# Shaping a helical minibinder against a Nif11 domain-containing protein

The starting design is a 72-residue minibinder that lays two helices against a Nif11 domain-containing protein from Bacillota. All structures and binding effects described here are predicted by computation, and none has been measured.

Target sequence: MDIKAKIDEIVNKVKSDPNFADKFKNEPIKAVEDVIGVDLPDDVINNVVETVKSKVNFDGIADKLGGLGGLFGGNN

Starting binder: HRRYTREQKEIIISLIKARKEFIAEVKEQAREANRRDRDPEARREREELAAEAIENFQRLDRRLEELLREQQ

Predicted structure:
């Protein structure tokens, strides 16, 4: 299993799929388990949840500080 | 739940490796943004944000390493 690819998939779904984002917000363990597809201890699943939150948060703020967000603002 | 299967332990180890890659990605993203926007205040804020994300990833790795040690 490529766990990095699975985490990247979860991050992308949180950012681009409103239904998945809502599921992740309300039932984060289940949302992560559905993508990973392997039985893992809850402490490990929670570790993945926190990783996704940190990546999503960093990506969103980086956009606001002139990264991708600056490009989009310039297009208008 | 101190008894992990071999597969579970391998996934935990792989997760720690993946986190090292995420740390590298955060550093590169901040470096790229600093090259595009030379404002000293924006640079400082991006570097602080990157440092915070990296610290969180390192803390999460330390937690996984602790979980693996409890299996020995």
């Amino acid at each position: 299993m490529d766990i990095k690819a699975k985490i990247d998939e979860i991050v992308n779904k949180v950012k681009s799929d409103p239904n998945f984002a809502d599921k992740f917000k309300n039932e984060p363990i289940k949302a992560v388990e559905d993508v990973i597809g392997v039985d893992l201890p809850d402490d490990v699943i929670n570790n993945v949840v926190e990783t996704v939150k940190s990546k999503v948060n960093f990506d969103g703020i980086a956009d606001k500080l002139g990264g991708l967000g600056g490009l989009f603002g310039g297009n208008n | 739940h101190r008894r992990y299967t071999r597969e579970q332990k391998e996934i935990i180890i792989s997760l720690i490796k993946a986190r090292k890659e995420f740390i590298a990605e955060v550093k590169e993203q901040a470096r790229e943004a600093n090259r595009r926007d030379r404002d000293p205040e924006a640079r400082r804020e991006r570097e602080e944000l990157a440092a915070e994300a990296i610290e969180n990833f390192q803390r999460l790795d330390r937690r996984l390493e602790e979980l693996l040690r409890e299996q020995q």

Binder helix 1 runs from the target's D39–P41 loop, past target K4 and K55, to target F58. Along it, I11, I12, L15 and F22 supply hydrophobic packing, while E25 pairs with both lysines. Helix 2 returns alongside, placing L49, F57 and L60 against the target's helical stretch from I61 back to N47. Each step applies two edits to the incumbent, the best design so far.

## The central helix and the N-terminal patch

Step 1 makes R19N and F57Y, and predicted binding is stronger. R19 hydrogen-bonds to target N47 and T51, which the shorter asparagine only grazes. Y57 keeps the phenylalanine's contact with target S54, but not those with T51 and K55. Binder L15 gains target I3 and binder L60 gains T51, although binder L49 leaves F58. The helices may settle better, but neither edit can be credited alone. Both carry forward.

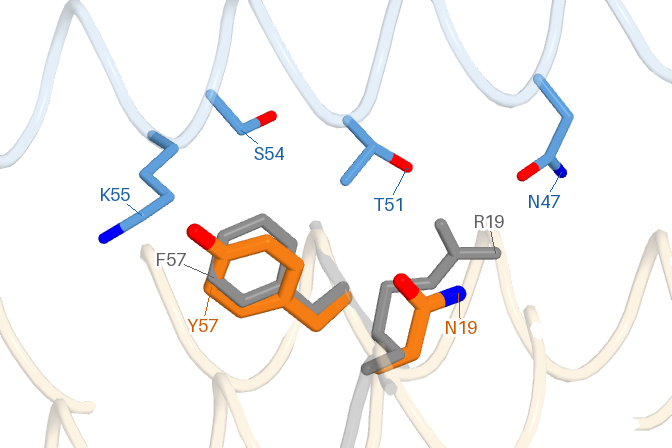
F57Y and R19N beside target N47, T51, S54 and K55, with old side chains gray, new ones orange and target residues blue. These views use one predicted model apiece and draw its polar contacts as dashes; a bond that most other predictions lack is treated as absent in the text.

Step 2 tries E21Q with A30I, and predicted affinity is essentially unchanged. Q21 rests against target K4 as the glutamate does, suggesting that this charge is dispensable. Position 30 makes only glancing contact with either side chain. The incumbent stays.

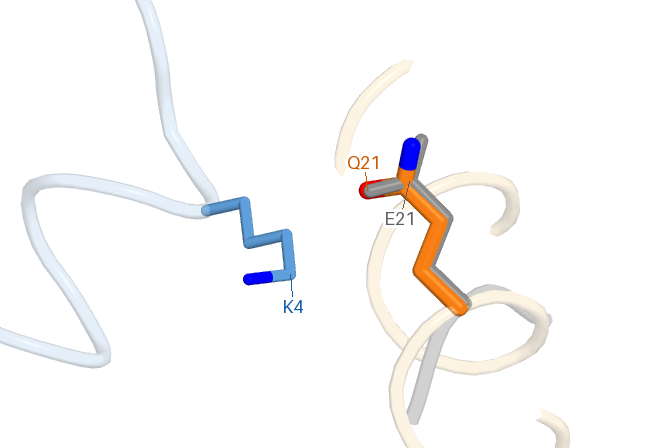
E21Q next to target K4.

In step 3, I11Y and E25Q give a design that is inferior by the score. Y11 still covers target M1 and L40, exchanging I3 for V38. Neutral Q25, however, forfeits the salt bridges to target K4 and K55. That loss is the likelier cause, though the bulkier tyrosine could contribute. Neither edit is kept.

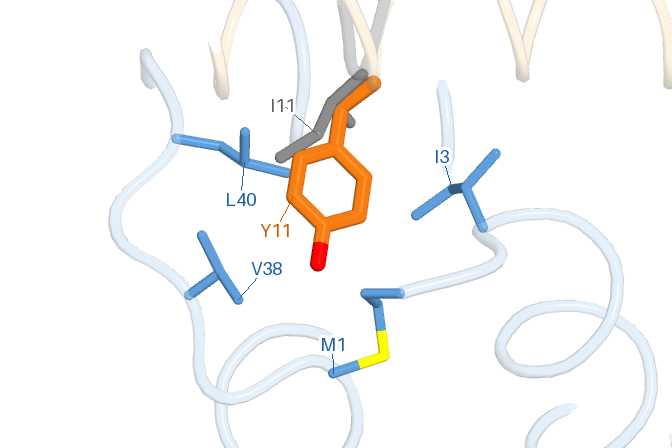
I11Y among target M1, I3, V38 and L40.

## Along the target from D43 to S54

Step 4 pairs N56S with Y57D, and predicted binding is far weaker. Both positions lose target S54 and find no lasting partner. The binder also shifts, pulling its A18, E21 and F22 away from target K4. Replacing an aromatic ring with a short, charged group probably removes a support that positions both helices. The pair is dropped.

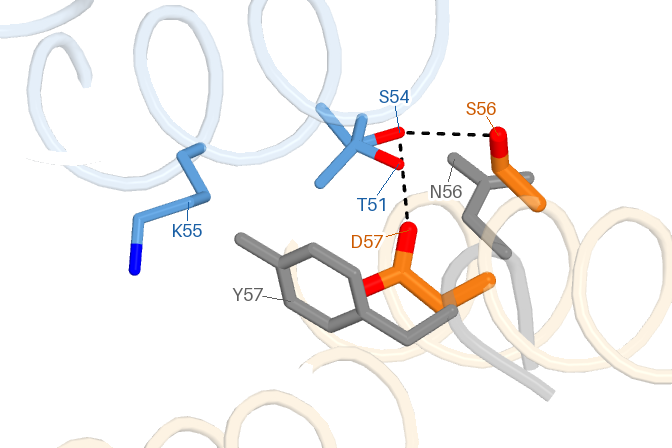
Y57D and N56S near target T51, S54 and K55.

With L60M and R63L in step 5, predicted affinity is lower. M60 retains the backbone hydrogen bond to target N47 but loses the packing against T51. L63 cannot reproduce the arginine's salt bridge to target D43. Either loss could matter, and the incumbent stands.

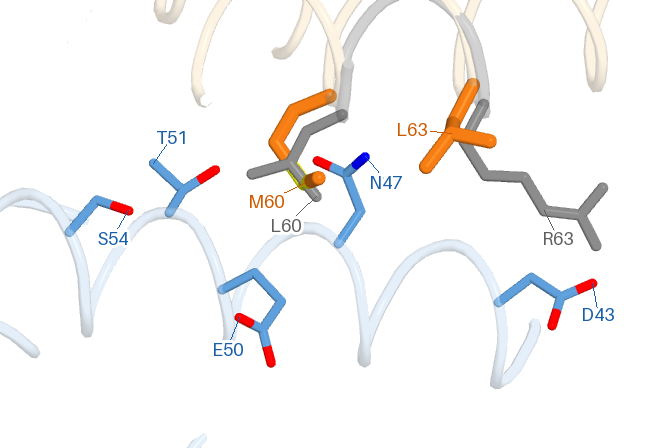
L60M and R63L with target D43, N47, E50, T51 and S54.

Step 6, V26I with L64Q, is inferior by the score. I26 meets target F58 as valine does. Q64 adds a hydrogen bond to the backbone of target D43, and binder N19 gains one to target T51, but binder A53 and L60 lose their packing on target F58 and T51, respectively. New hydrogen bonds may not repay lost packing, since polar groups must give up water to form them. Both edits are discarded.

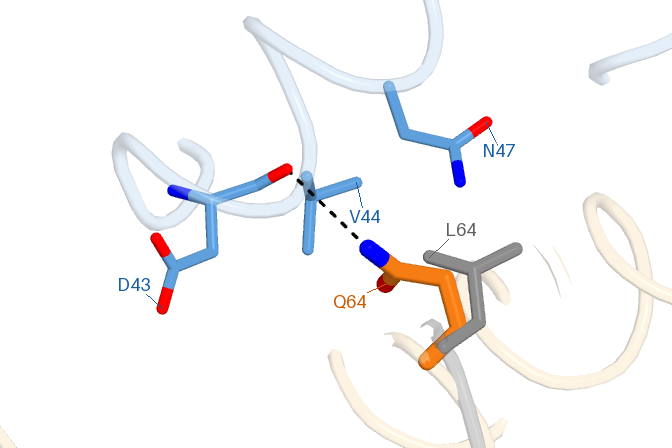
L64Q beside target D43, V44 and N47.

## Around target K55 and F58

Step 7 introduces V26D and L49A, and the result is superior by the score. D26 keeps contact with target F58 and adds a salt bridge to K55, despite lying near the like-charged target D59. A49 still reaches target I61. Binder N19 and Q29 gain hydrogen bonds to target T51 and K55, respectively, while binder A53 loses its packing on F58. Fuller engagement of the lysine plausibly helps, as may the reduced bulk at 49. This design becomes the incumbent.

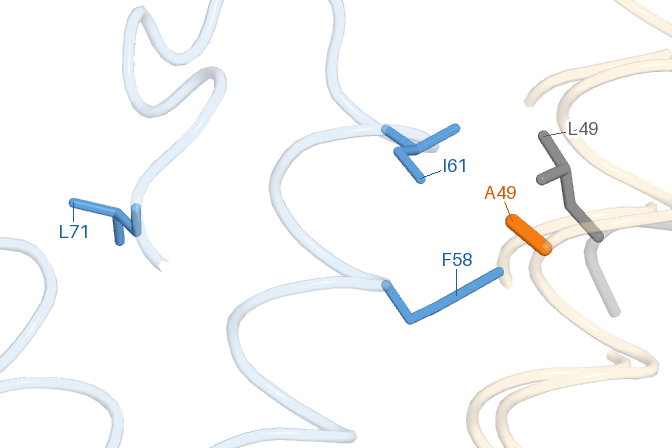
L49A with target F58, I61 and L71.

For R46A and L60F in step 8, predicted binding is weaker. Shortening R46 removes its contact with target A62. F60 holds the backbone hydrogen bond to target N47 and touches E50 and T51, but no longer packs against N47. A flat ring may fit here less well than branched leucine, though its effect is not isolated. Neither edit survives.

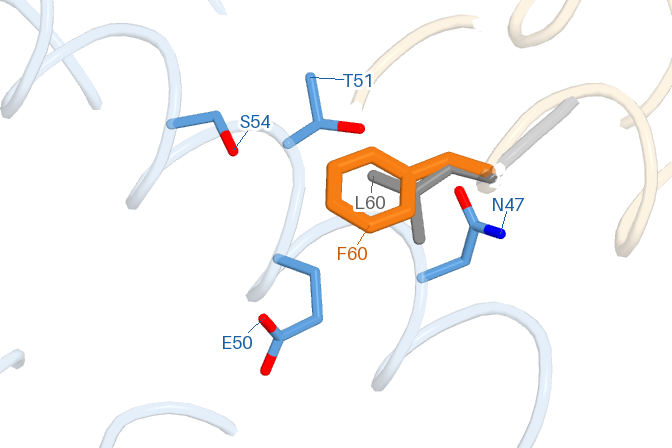
L60F against target N47, E50, T51 and S54.

Step 9 combines E25W and A50I, giving much lower predicted affinity. Tryptophan surrenders the salt bridges to target K4 and K55. I50 still contacts target F58, but binder Q29 loses target K55 and F58, and binder Y57 loses a contact with target T51 that it makes in this incumbent. As in step 3, the missing acid is a likely cause, perhaps compounded by crowding at 50. The incumbent remains.

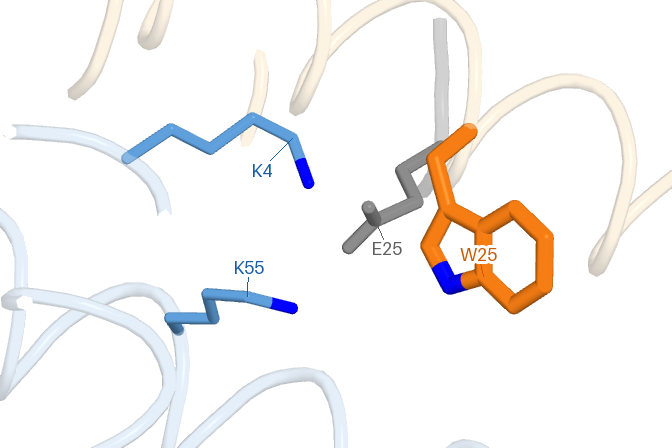
E25W near target K4 and K55.

## The flanks at target K4 and I61

Step 10 tests A18E and E45Y, which together are inferior by the score. E18 gains a salt bridge to target K4, and Y45 packs against target I61 and L68. Yet E18 also approaches the negative target D8, and binder F22 loses K4. Repulsion and disturbed packing may outweigh the gains. The pair is set aside.

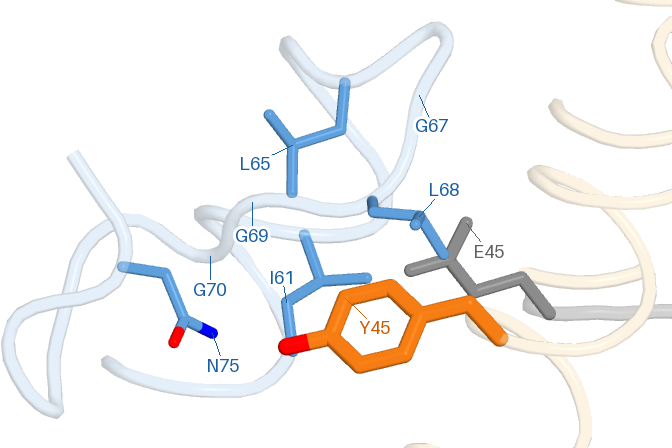
E45Y with target I61, L65, L68 and nearby residues.

After N19Y and A49W in step 11, predicted binding is weaker. Y19 hydrogen-bonds to both target N47 and T51, while W49 trades target I61 for N57 and F58. Binder Y57 gains contact with target K55, but binder Q29 loses its hydrogen bond to that lysine. These mixed changes do not clearly explain the result, although it fits a preference for small side chains at 19 and 49. Asparagine and alanine stay.

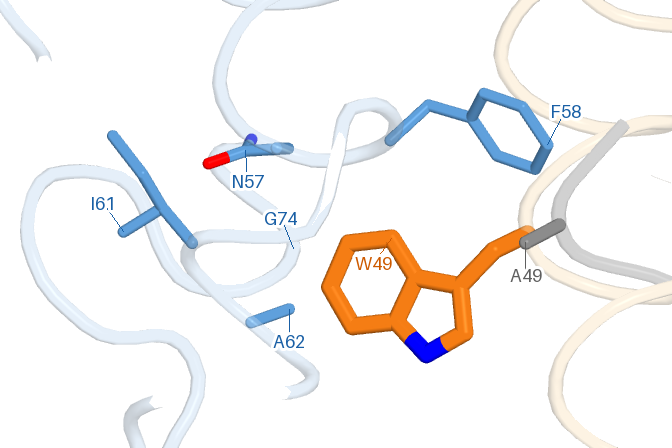
A49W beside target N57, F58, I61 and A62.

## The F58 surface and the D39 loop

Step 12 makes D26Y and A53M, and predicted affinity is far lower. Both new side chains lie against target F58, with M53 also covering target S54. The salt bridge from position 26 to target K55 disappears, binder Q29 loses K55 and F58, and binder A49 leaves target I61. Extra bulk seems a poor substitute for the polar network, and neither edit is retained.

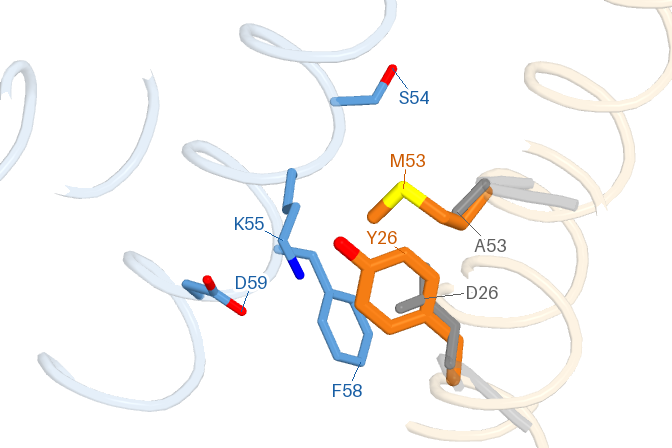
D26Y and A53M around target S54, K55, F58 and D59.

Q8Y and Q29V, in step 13, are greatly inferior by the score. In the incumbent, Q8 hydrogen-bonds to the backbone of target D39, and Q29 to target K55 and D59. The variant cannot be placed reliably on the target, so its contacts are unknown. The glutamines may secure opposite ends of helix 1, and both remain.

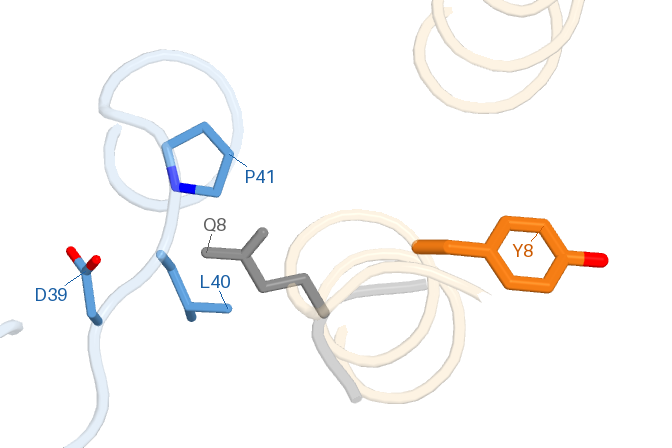
Q8Y near target D39, L40 and P41, with the variant overlaid on the earlier design's pose.

## Across the middle of the interface

Step 14 brings A18I and R63H, leaving predicted binding about the same. I18 spreads over target I3, K4 and I7, and binder L15 also reaches I7. Binder E21 now forms a salt bridge with target K4, while binder F22 loses that lysine, so gains and losses may cancel. R63 only brushes the target in this incumbent, and histidine does likewise. The edits are not adopted.

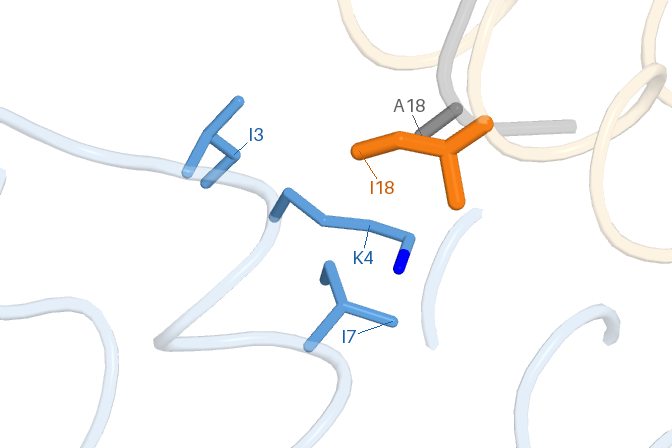
A18I beside target I3, K4 and I7.

Step 15 applies A53H and L60H, and predicted affinity is much lower. H53 packs against target S54 and F58, while H60 loses target T51. Hydrogen bonds from binder Q29 to target K55 and from binder N56 to target S54 also vanish. Polar rings probably fit poorly where alanine and leucine sit, and the incumbent holds.

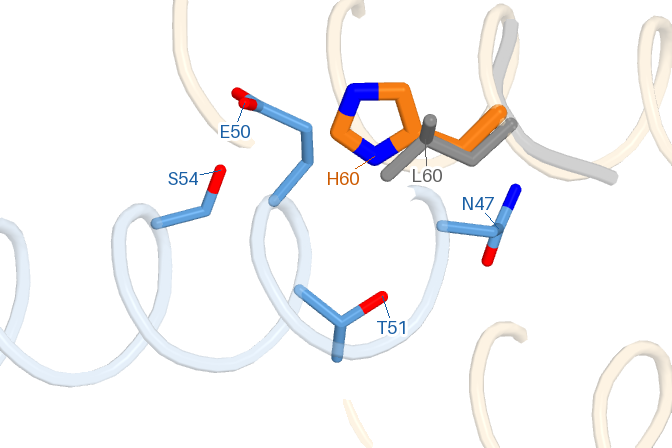
L60H with target N47, E50, T51 and S54.

With F22N and D26M in step 16, predicted binding is far weaker. F22 spans target K4, I7, T51 and K55, whereas asparagine offers only a hydrogen bond to K4. M26 keeps target F58 but cannot form the salt bridge to K55. Central packing and a charge pair go together, so their shares of the loss are unknown. Both edits are rejected.

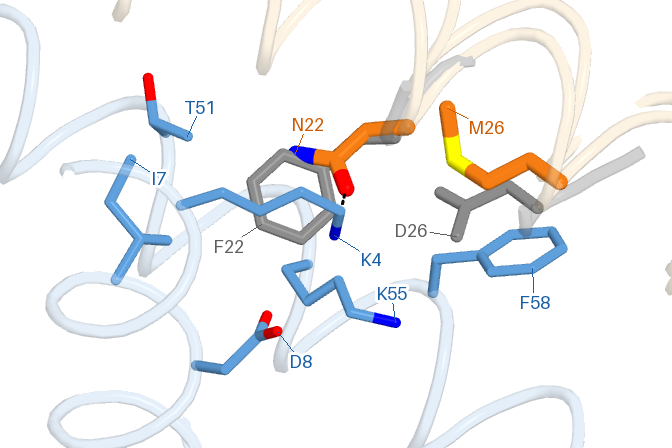
F22N and D26M among target K4, I7, D8, T51, K55 and F58.

## What this target wants from a binder

The best design comes from step 7 and carries R19N, V26D, L49A and F57Y. Its predicted affinity is far higher than the starting design's, and its interface is modelled with confidence.

Final binder: HRRYTREQKEIIISLIKANKEFIAEDKEQAREANRRDRDPEARREREEAAAEAIENYQRLDRRLEELLREQQ

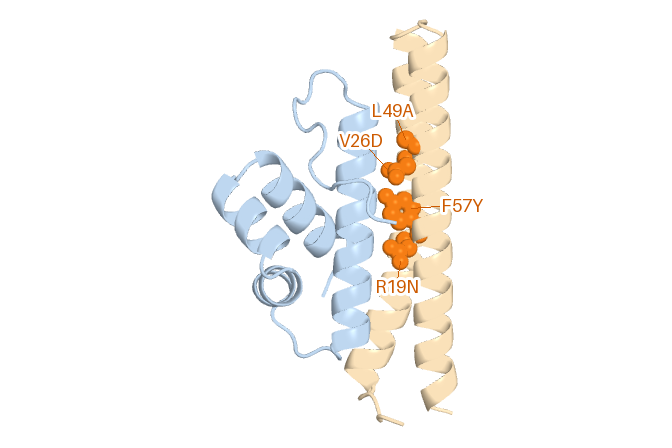
The final complex, with the target pale blue, the binder pale orange and side chains that differ from the start as orange spheres.

Because edits come in pairs, preferences at single positions are inferences. The predictions favor a packed center: aromatic F22 between the target's helices, an aromatic residue at binder 57 against target S54, and leucine at 60 across target N47, E50 and T51. Beside it, they favor acids at binder 25 and 26 to meet the target's lysines, K4 and K55. Glutamines at binder 8 and 29 provide hydrogen bonds at either end, and compact N19 supplies one to target T51. Alanines at binder 49, 50 and 53 appear to suit the surface around target F58 and I61.

The predictions disfavor removing either acid, replacing the central aromatics with small polar residues, substituting L60, or crowding target F58 from helix 2. Binder positions 21 and 30 look more tolerant. An added contact tends to bring no predicted benefit when it comes with the loss of binder F22's packing on target K4 or binder Q29's hydrogen bond to target K55.